Minibinder replacements against a putative pre-16S rRNA nuclease

A phenylalanine on a loop is the only aromatic residue in this site on the putative pre-16S rRNA nuclease from Bacillota. The rest is mostly helical, mixing aliphatic side chains with glutamates and arginines.

Target sequence: MKGNLIGIDLGSKYVGLSISDDLGAFAHPLTTIYYKNQSQVINEILDLASEHGATGFVVGIPKNMDGTLGESGMRCMRFAKRLENRSGLPVVLWDERLTTSQAEREMIGLGKSRRKRRSSIDEAAAVLILENYLRNLGNIEQE

Starting minibinder, 65 residues: QTLLEQQLEEIQYYIDRLREIRREGREAGGEEREEKADQFLAALILLVAFTKWYIEDVIKAIRSQ

Computed backbone of the complex, before any changes:
Amino acid sequence: MKGNLIGIDLGSKYVGLSISDDLGAFAHPLTTIYYKNQSQVINEILDLASEHGATGFVVGIPKNMDGTLGESGMRCMRFAKRLENRSGLPVVLWDERLTTSQAEREMIGLGKSRRKRRSSIDEAAAVLILENYLRNLGNIEQE
Amino acid sequence: QTLLEQQLEEIQYYIDRLREIRREGREAGGEEREEKADQFLAALILLVAFTKWYIEDVIKAIRSQ
């Protein structure tokens, strides 16, 4: 996918967003959305996508250690399908466990467990998702 | 400007961000202090991640020569 991509960390209470730069080189924090319902979150994401000229989305999907989806993974799949239908833009599901270190996961978990309000931690998680996706695209071209 | 140099600029950005957040946290009170602590942790996570990716890319570049 070319152009500005939006990375999405779909949490139960907060949705973290990140965005790639114009060249697709690096991901940066964008914002956090408070989750009221799926339609509201998708509407806000569509507004941000229009504002920033986004051309696609990368949604983090948690998988079990054996590669199967739990309830959280299935929720992400349903979200991604509706986002694709509503936006008309490509949506990639990205398994965040493939490229996120244990230390990074522990720090994110610590941050999310201690807060009641919208937080920068959710945006950082979205940056990790999007940046890992971008780096995997680059691996094909560098070798 | 090379990709490796751009990555160093990202690392420097997060270092500068951490310093700024710590300074703002000393001036903050109440609920704002908790917000600054969250921002500090978020920036630290990203600093660690971008540093890791830089190291990987440097090693990869050395091995490809």
């Amino acid at each position: 996918m070319k152009g500005n991509l939006i990375g999405i960390d779909l949490g139960s209470k907060y949705v973290g967003l990140s965005i790639s730069d114009d060249l697709g080189a690096f991901a940066h924090p964008l914002t956090t959305i408070y989750y009221k319902n799926q339609s509201q979150v998708i509407n806000e994401i569509l507004d941000l996508a229009s504002e920033h000229g986004a051309t696609g989305f990368v949604v983090g999907i948690p998988k079990n250690m054996d590669g199967t989806l739990g309830e959280s993974g299935m929720r992400c799949m349903r979200f991604a399908k509706r986002l694709e239908n509503r936006s008309g833009l490509p949506v990639v599901l990205w398994d965040e466990r493939l490229t996120t270190s244990q230390a990074e996961r522990e720090m994110i978990g610590l941050g999310k467990s201690r807060r009641k309000r919208r937080s920068s931690i959710d945006e950082a998680a979205a940056v990790l998702i999007l940046e890992n996706y971008l780096r995997n695209l680059g691996n094909i071209e560098q070798e | 400007q090379t990709l490796l140099e751009q990555q160093l600029e990202e690392i420097q950005y997060y270092i500068d961000r951490l310093r700024e957040i710590r300074r703002e946290g000393r001036e903050a009170g109440g609920e704002e202090r908790e917000e600054k602590a969250d921002q500090f942790l978020a920036a630290l996570i990203l600093l660690v991640a971008f540093t890791k990716w830089y190291i990987e890319d440097v090693i990869k570049a050395i091995r490809s020569q």

All structures and binding outcomes here are computed, not measured. At the start, binder helix 1 lies against that phenylalanine, target F26, while helix 2 runs along the target's helices. Each mutant is compared with the reference, the best design so far. Residues belong to the binder unless marked as the target's.

Mutant 1. My read on E35Y, L46W and A49H is a large predicted loss in affinity. On helix 2, L46 originally sits against target A124 and V127, while E35 and A49 only graze the target. The mutant cannot be placed reliably, so crowding by the larger rings is only a guess.

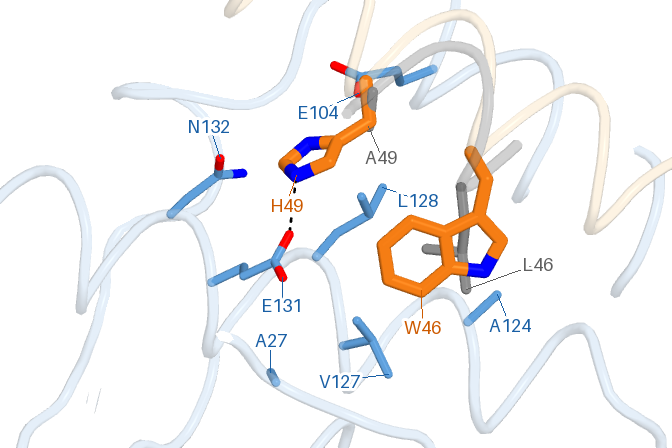
L46W and A49H near target A124, V127 and L128, with old side chains gray, new ones orange and target residues blue. Only one of the repeated predictions is pictured each time, with dashes for its possible hydrogen bonds; the text goes by what most predictions agree on, which may be fewer bonds.

Mutant 2. Under E10S, predicted affinity goes down. The helix 1 glutamate rests on target F26, whereas serine makes no lasting contact, probably because it is too short to reach the ring.

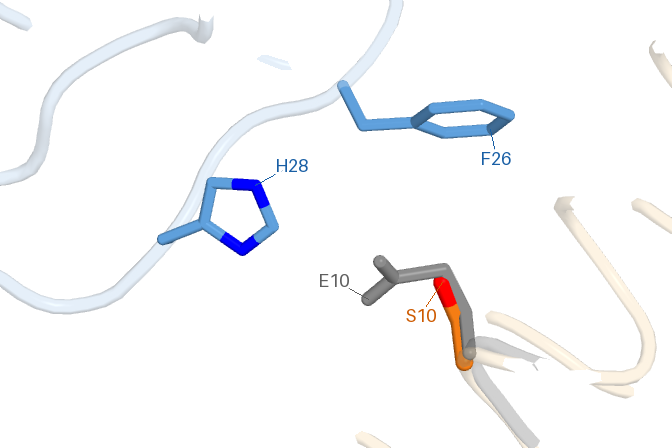
E10S beside target F26 and H28.

Mutant 3. Q7D, E35M and L46Y are worth a look, because together they severely impair modelled binding. They replace side chains that meet target F26 (Q7), brush target R117 (E35) and cover target A124 and V127 (L46). No dependable pose emerges, though an aromatic at 46 is a suspect shared with mutant 1.

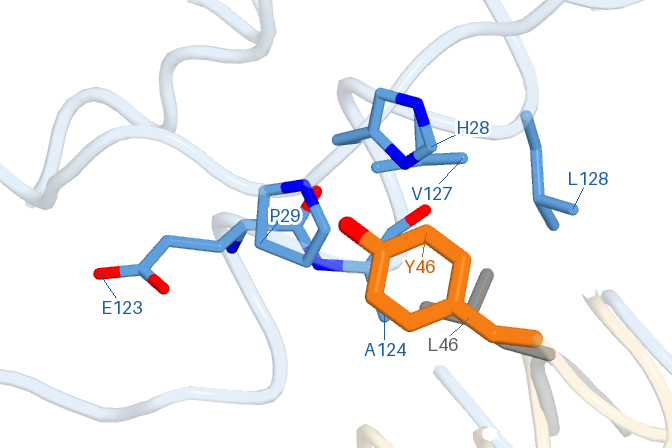
L46Y laid onto the earlier design's pose, near target P29, A124 and V127.

Mutant 4. For Q6I, L41I and A49K, the predicted affinity flag is sharply down. In the reference, Q6 touches target F26, L41 touches target I121, and A49 lies near target E104 and L128. Lysine may fit poorly in alanine's space, but the mutant's placement is too uncertain to assign a cause.

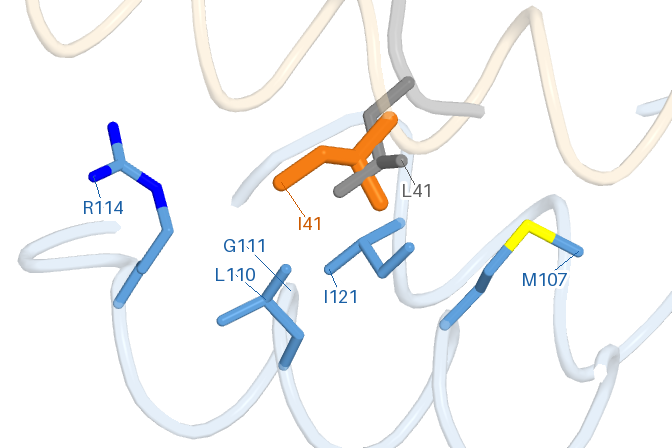
L41I among target M107, L110 and I121.

Mutant 5. The binder with Q6R is expected to bind about as avidly as the reference. Arginine stays on target F26 and adds a salt bridge to target D21, but D38 loses its packing against target R115, and V48 leaves target M107. These changes may cancel, and the replacement is not kept.

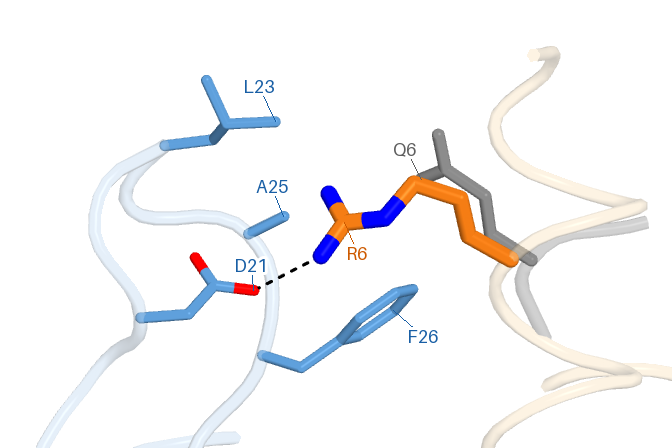
Q6R with target D21 and F26.

Mutant 6. When D57Y is introduced into the reference, predicted binding declines. The aspartate, late in helix 2, forms a salt bridge with target R135. Tyrosine lacks the charge and finds no stable contact in exchange.

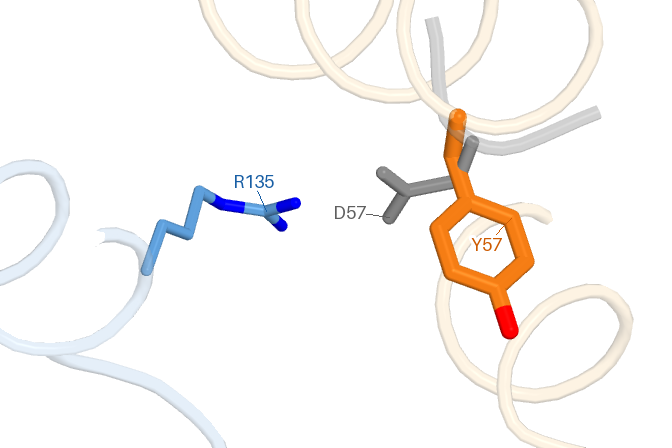
D57Y beside target R135.

Mutant 7. I read D57Q as a large loss in predicted affinity. The bridge to target R135 disappears again, W53 comes off target L128 and E131, and D38 stops packing against target R115. Two quite different neutral residues both fall short, suggesting that the negative charge is what matters.

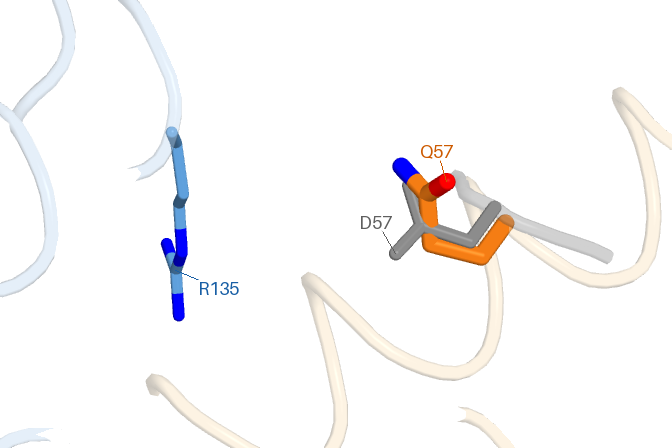
D57Q beside target R135.

Mutant 8. Under E9D, E10R and W53E, computed affinity goes up. Position 9 has no persistent contact before or after. R10 keeps target F26 and adds a salt bridge to target E131, a pairing suited to its long stem and positive tip. E53 gives up tryptophan's contact with target L128 and bridges to target R135, though it sits near the like charge of target E131. Elsewhere, F50 gains target V127 and K52 loses its bridge to target E104. No replacement can be credited alone, and all three enter the new reference.

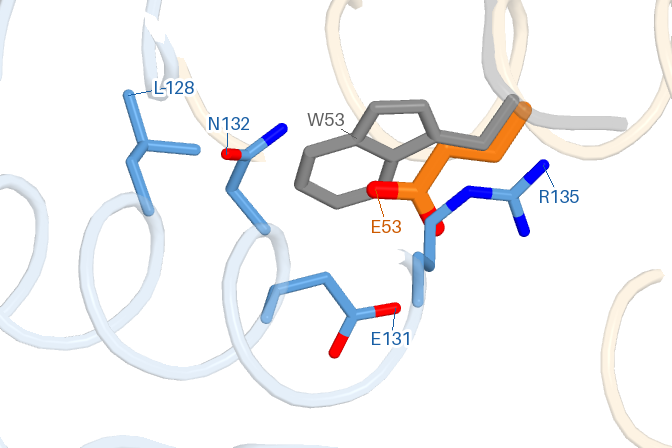
W53E among target L128, E131 and R135.

Mutant 9. L46K deserves a look, as it weakens predicted binding. Leucine now covers target A124, V127 and L128, while lysine retains only the alanine. I45 and A49 pick up target L128, but this apparently does not offset putting a charge on a nonpolar patch.

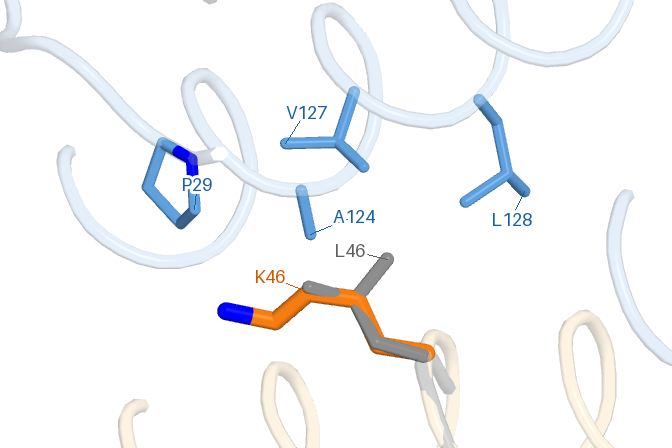
L46K facing target A124, V127 and L128.

Mutant 10. For L3Y, L46F and A49I, modelled affinity is flagged far lower. Y3 keeps target F26 and hydrogen-bonds to target R135, F46 trades target L128 for target P29 and E123, and I49 settles on target L128. Meanwhile, L41 and A42 lose target I121. The added bulk may make local contacts at the expense of how helix 2 sits.

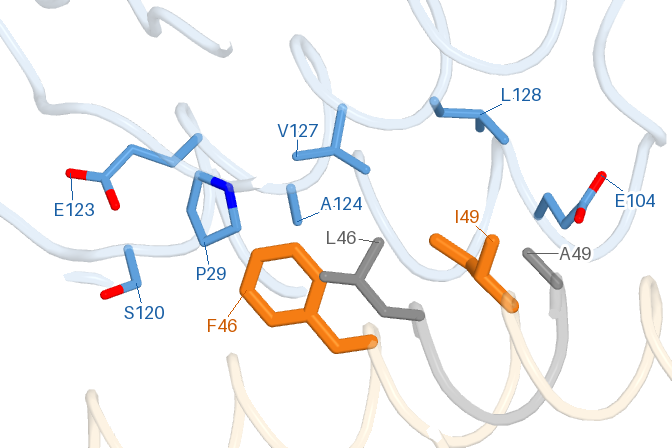
L46F and A49I with target P29, E123, A124 and L128.

Mutant 11. With E35P, the binder is predicted to hold the target about as well as the reference does. Both residues only skim target R117, and D38 regains target R115. Proline usually strains a helix, yet no clear cost appears here. The reference stands.

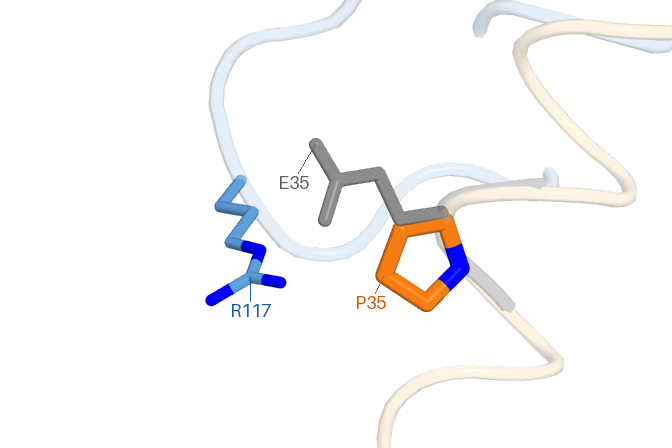
E35P near target R117.

Mutant 12. When E5D, E34D and E53R are introduced, computed binding holds steady. Position 5 stays out of contact, and D34 loses the backbone hydrogen bond that E34 makes with target R117. R53 bridges to target E104 and hydrogen-bonds to target N132, but now faces target R135 as a like charge. E35 gains a bridge to target R117. The trades seem to balance, and none is carried forward.

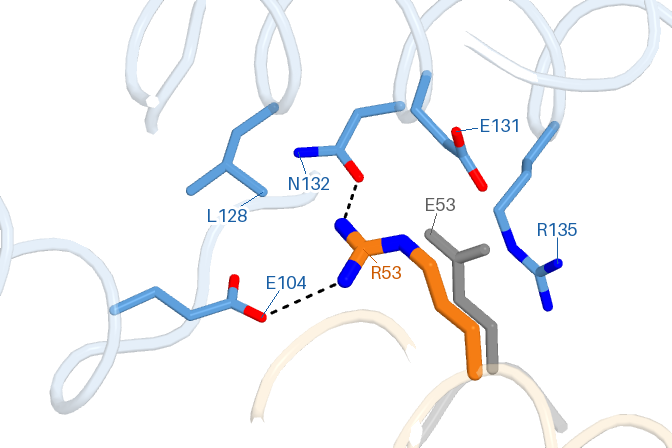
E53R among target E104, N132 and R135.

Mutant 13. My read on D38G, F50L and E53K is a steep drop in predicted affinity. Glycine removes a salt bridge to target R117 and may loosen helix 2. L50 loses phenylalanine's packing against target V127 and E131. K53 swaps a bridge to target R135 for one to target E131. Since a positive residue at 53 is tolerated in mutant 12, the other two replacements are likelier causes.

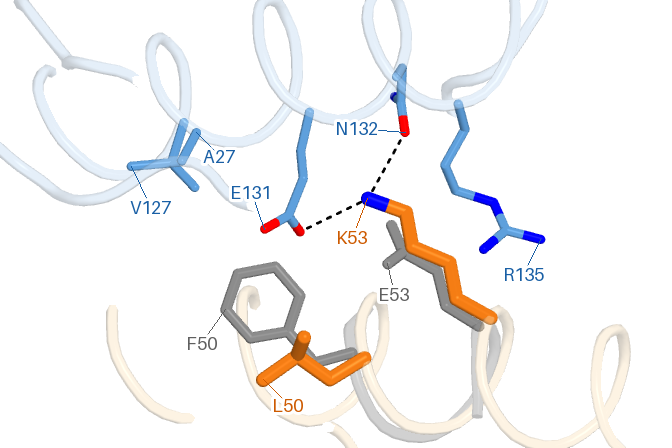
E53K and F50L with target V127, E131 and R135.

Mutant 14. Under L46G, modelled affinity falls a long way. With no side chain, position 46 leaves target A124, V127 and L128. The R10 bridge to target E131 and the F50 contact with target V127 also go. This single replacement suggests that the leucine anchors its surroundings as well as covering its own patch.

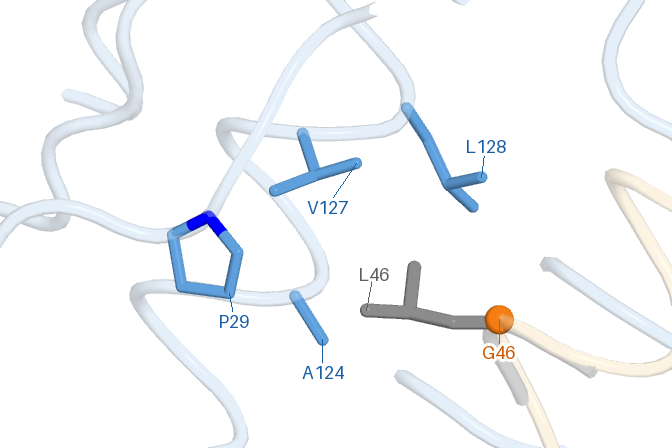
L46G facing target A124, V127 and L128.

Mutant 15. I45W, L46V and F50L merit a look, since they greatly impair predicted binding. W45 keeps target M107 but loses target I108, V46 retains leucine's partners, and L50 merely brushes target E104. The binder shifts, taking L3, Q6 and Q7 off target F26. Reshaping this face of helix 2 appears to displace helix 1 too.

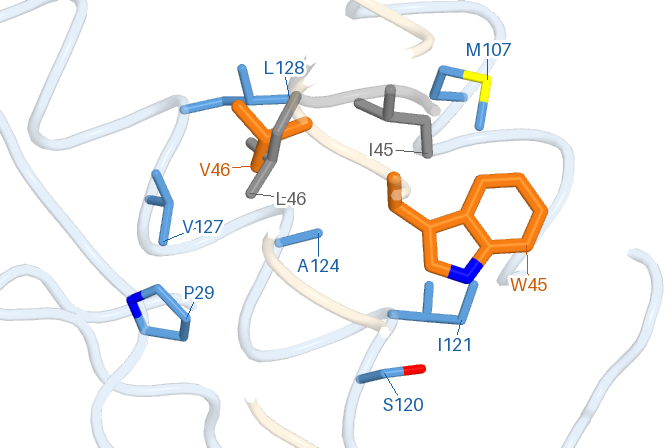
I45W and L46V with target M107, A124, V127 and L128.

Mutant 16. For Q39E, the predicted affinity flag is up. Either side chain only grazes target S120, so direct contact does not explain the gain. Nearby on helix 2, E35 forms a salt bridge with target R117, and D38 moves its packing from target S119 to target R115. Extra negative charge plausibly suits this arginine-rich stretch of the target. This mutant becomes the reference.

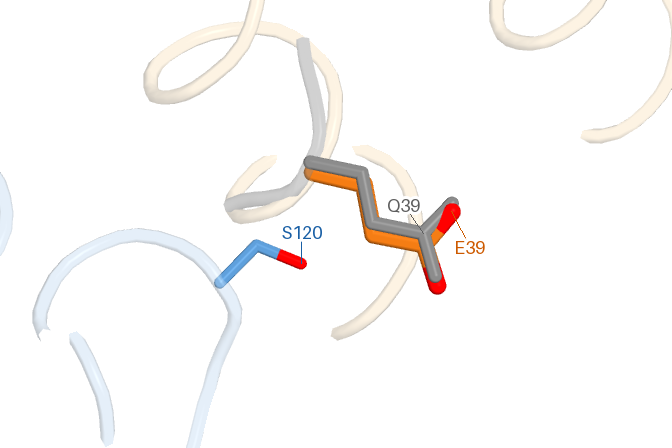
Q39E beside target S120.

Mutant 17. The binder with E53W is expected to bind more avidly than the reference. The restored tryptophan spreads across target L128, E131, N132 and R135, and A49 takes over target L128 from L46. Broad packing and relief of repulsion from target E131 probably outweigh the lost bridge to target R135. The replacement is kept, and it suggests that mutant 8 gains despite W53E.

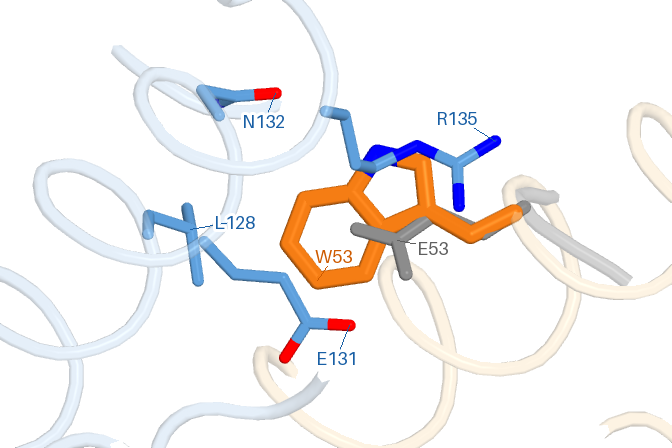
E53W among target L128, E131, N132 and R135.

Mutant 18. When Q7M, L46F and W53E are introduced, predicted binding declines. M7 keeps target F26, F46 adds target P29, and A42 loses target I121. E53 gives up target L128 and N132 and again puts a negative charge beside target E131. Undoing the previous gain probably contributes, although the three effects are not separated.

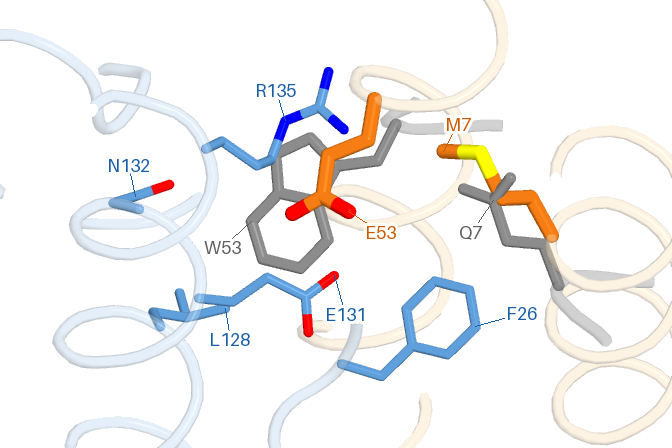
W53E and Q7M with target F26, L128, E131 and R135.

The best design overall is mutant 17. It carries E9D, E10R and Q39E, has a confidently modelled interface, and is predicted to bind far better than the start.

Final sequence: QTLLEQQLDRIQYYIDRLREIRREGREAGGEEREEKADEFLAALILLVAFTKWYIEDVIKAIRSQ

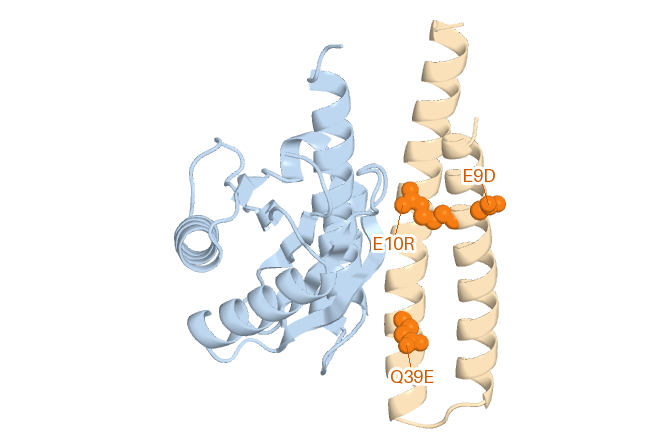
The whole final complex, with the target pale blue, the binder pale orange and side chains that differ from the start as orange spheres.

The predictions favor a closely fitted nonpolar face on helix 2: I45 on target M107 and I108, L46 on target A124 and V127, a small A49, an aromatic F50, and W53 spanning target L128 to R135. Single replacements support leucine at 46 and tryptophan at 53, while the other preferences rest on combined changes. On helix 1, L3, Q6, Q7 and R10 surround target F26, and position 10 appears to need a long side chain.

Around this core, the predictions favor complementary charge: acids from positions 31 to 39 near target R114, R115 and R117, D57 at target R135, and probably R10 at target E131. They argue against neutralizing 57, shortening 10 to serine, or putting lysine or glycine at 46, and less directly against aromatics at 46, larger residues at 49 or leucine at 50.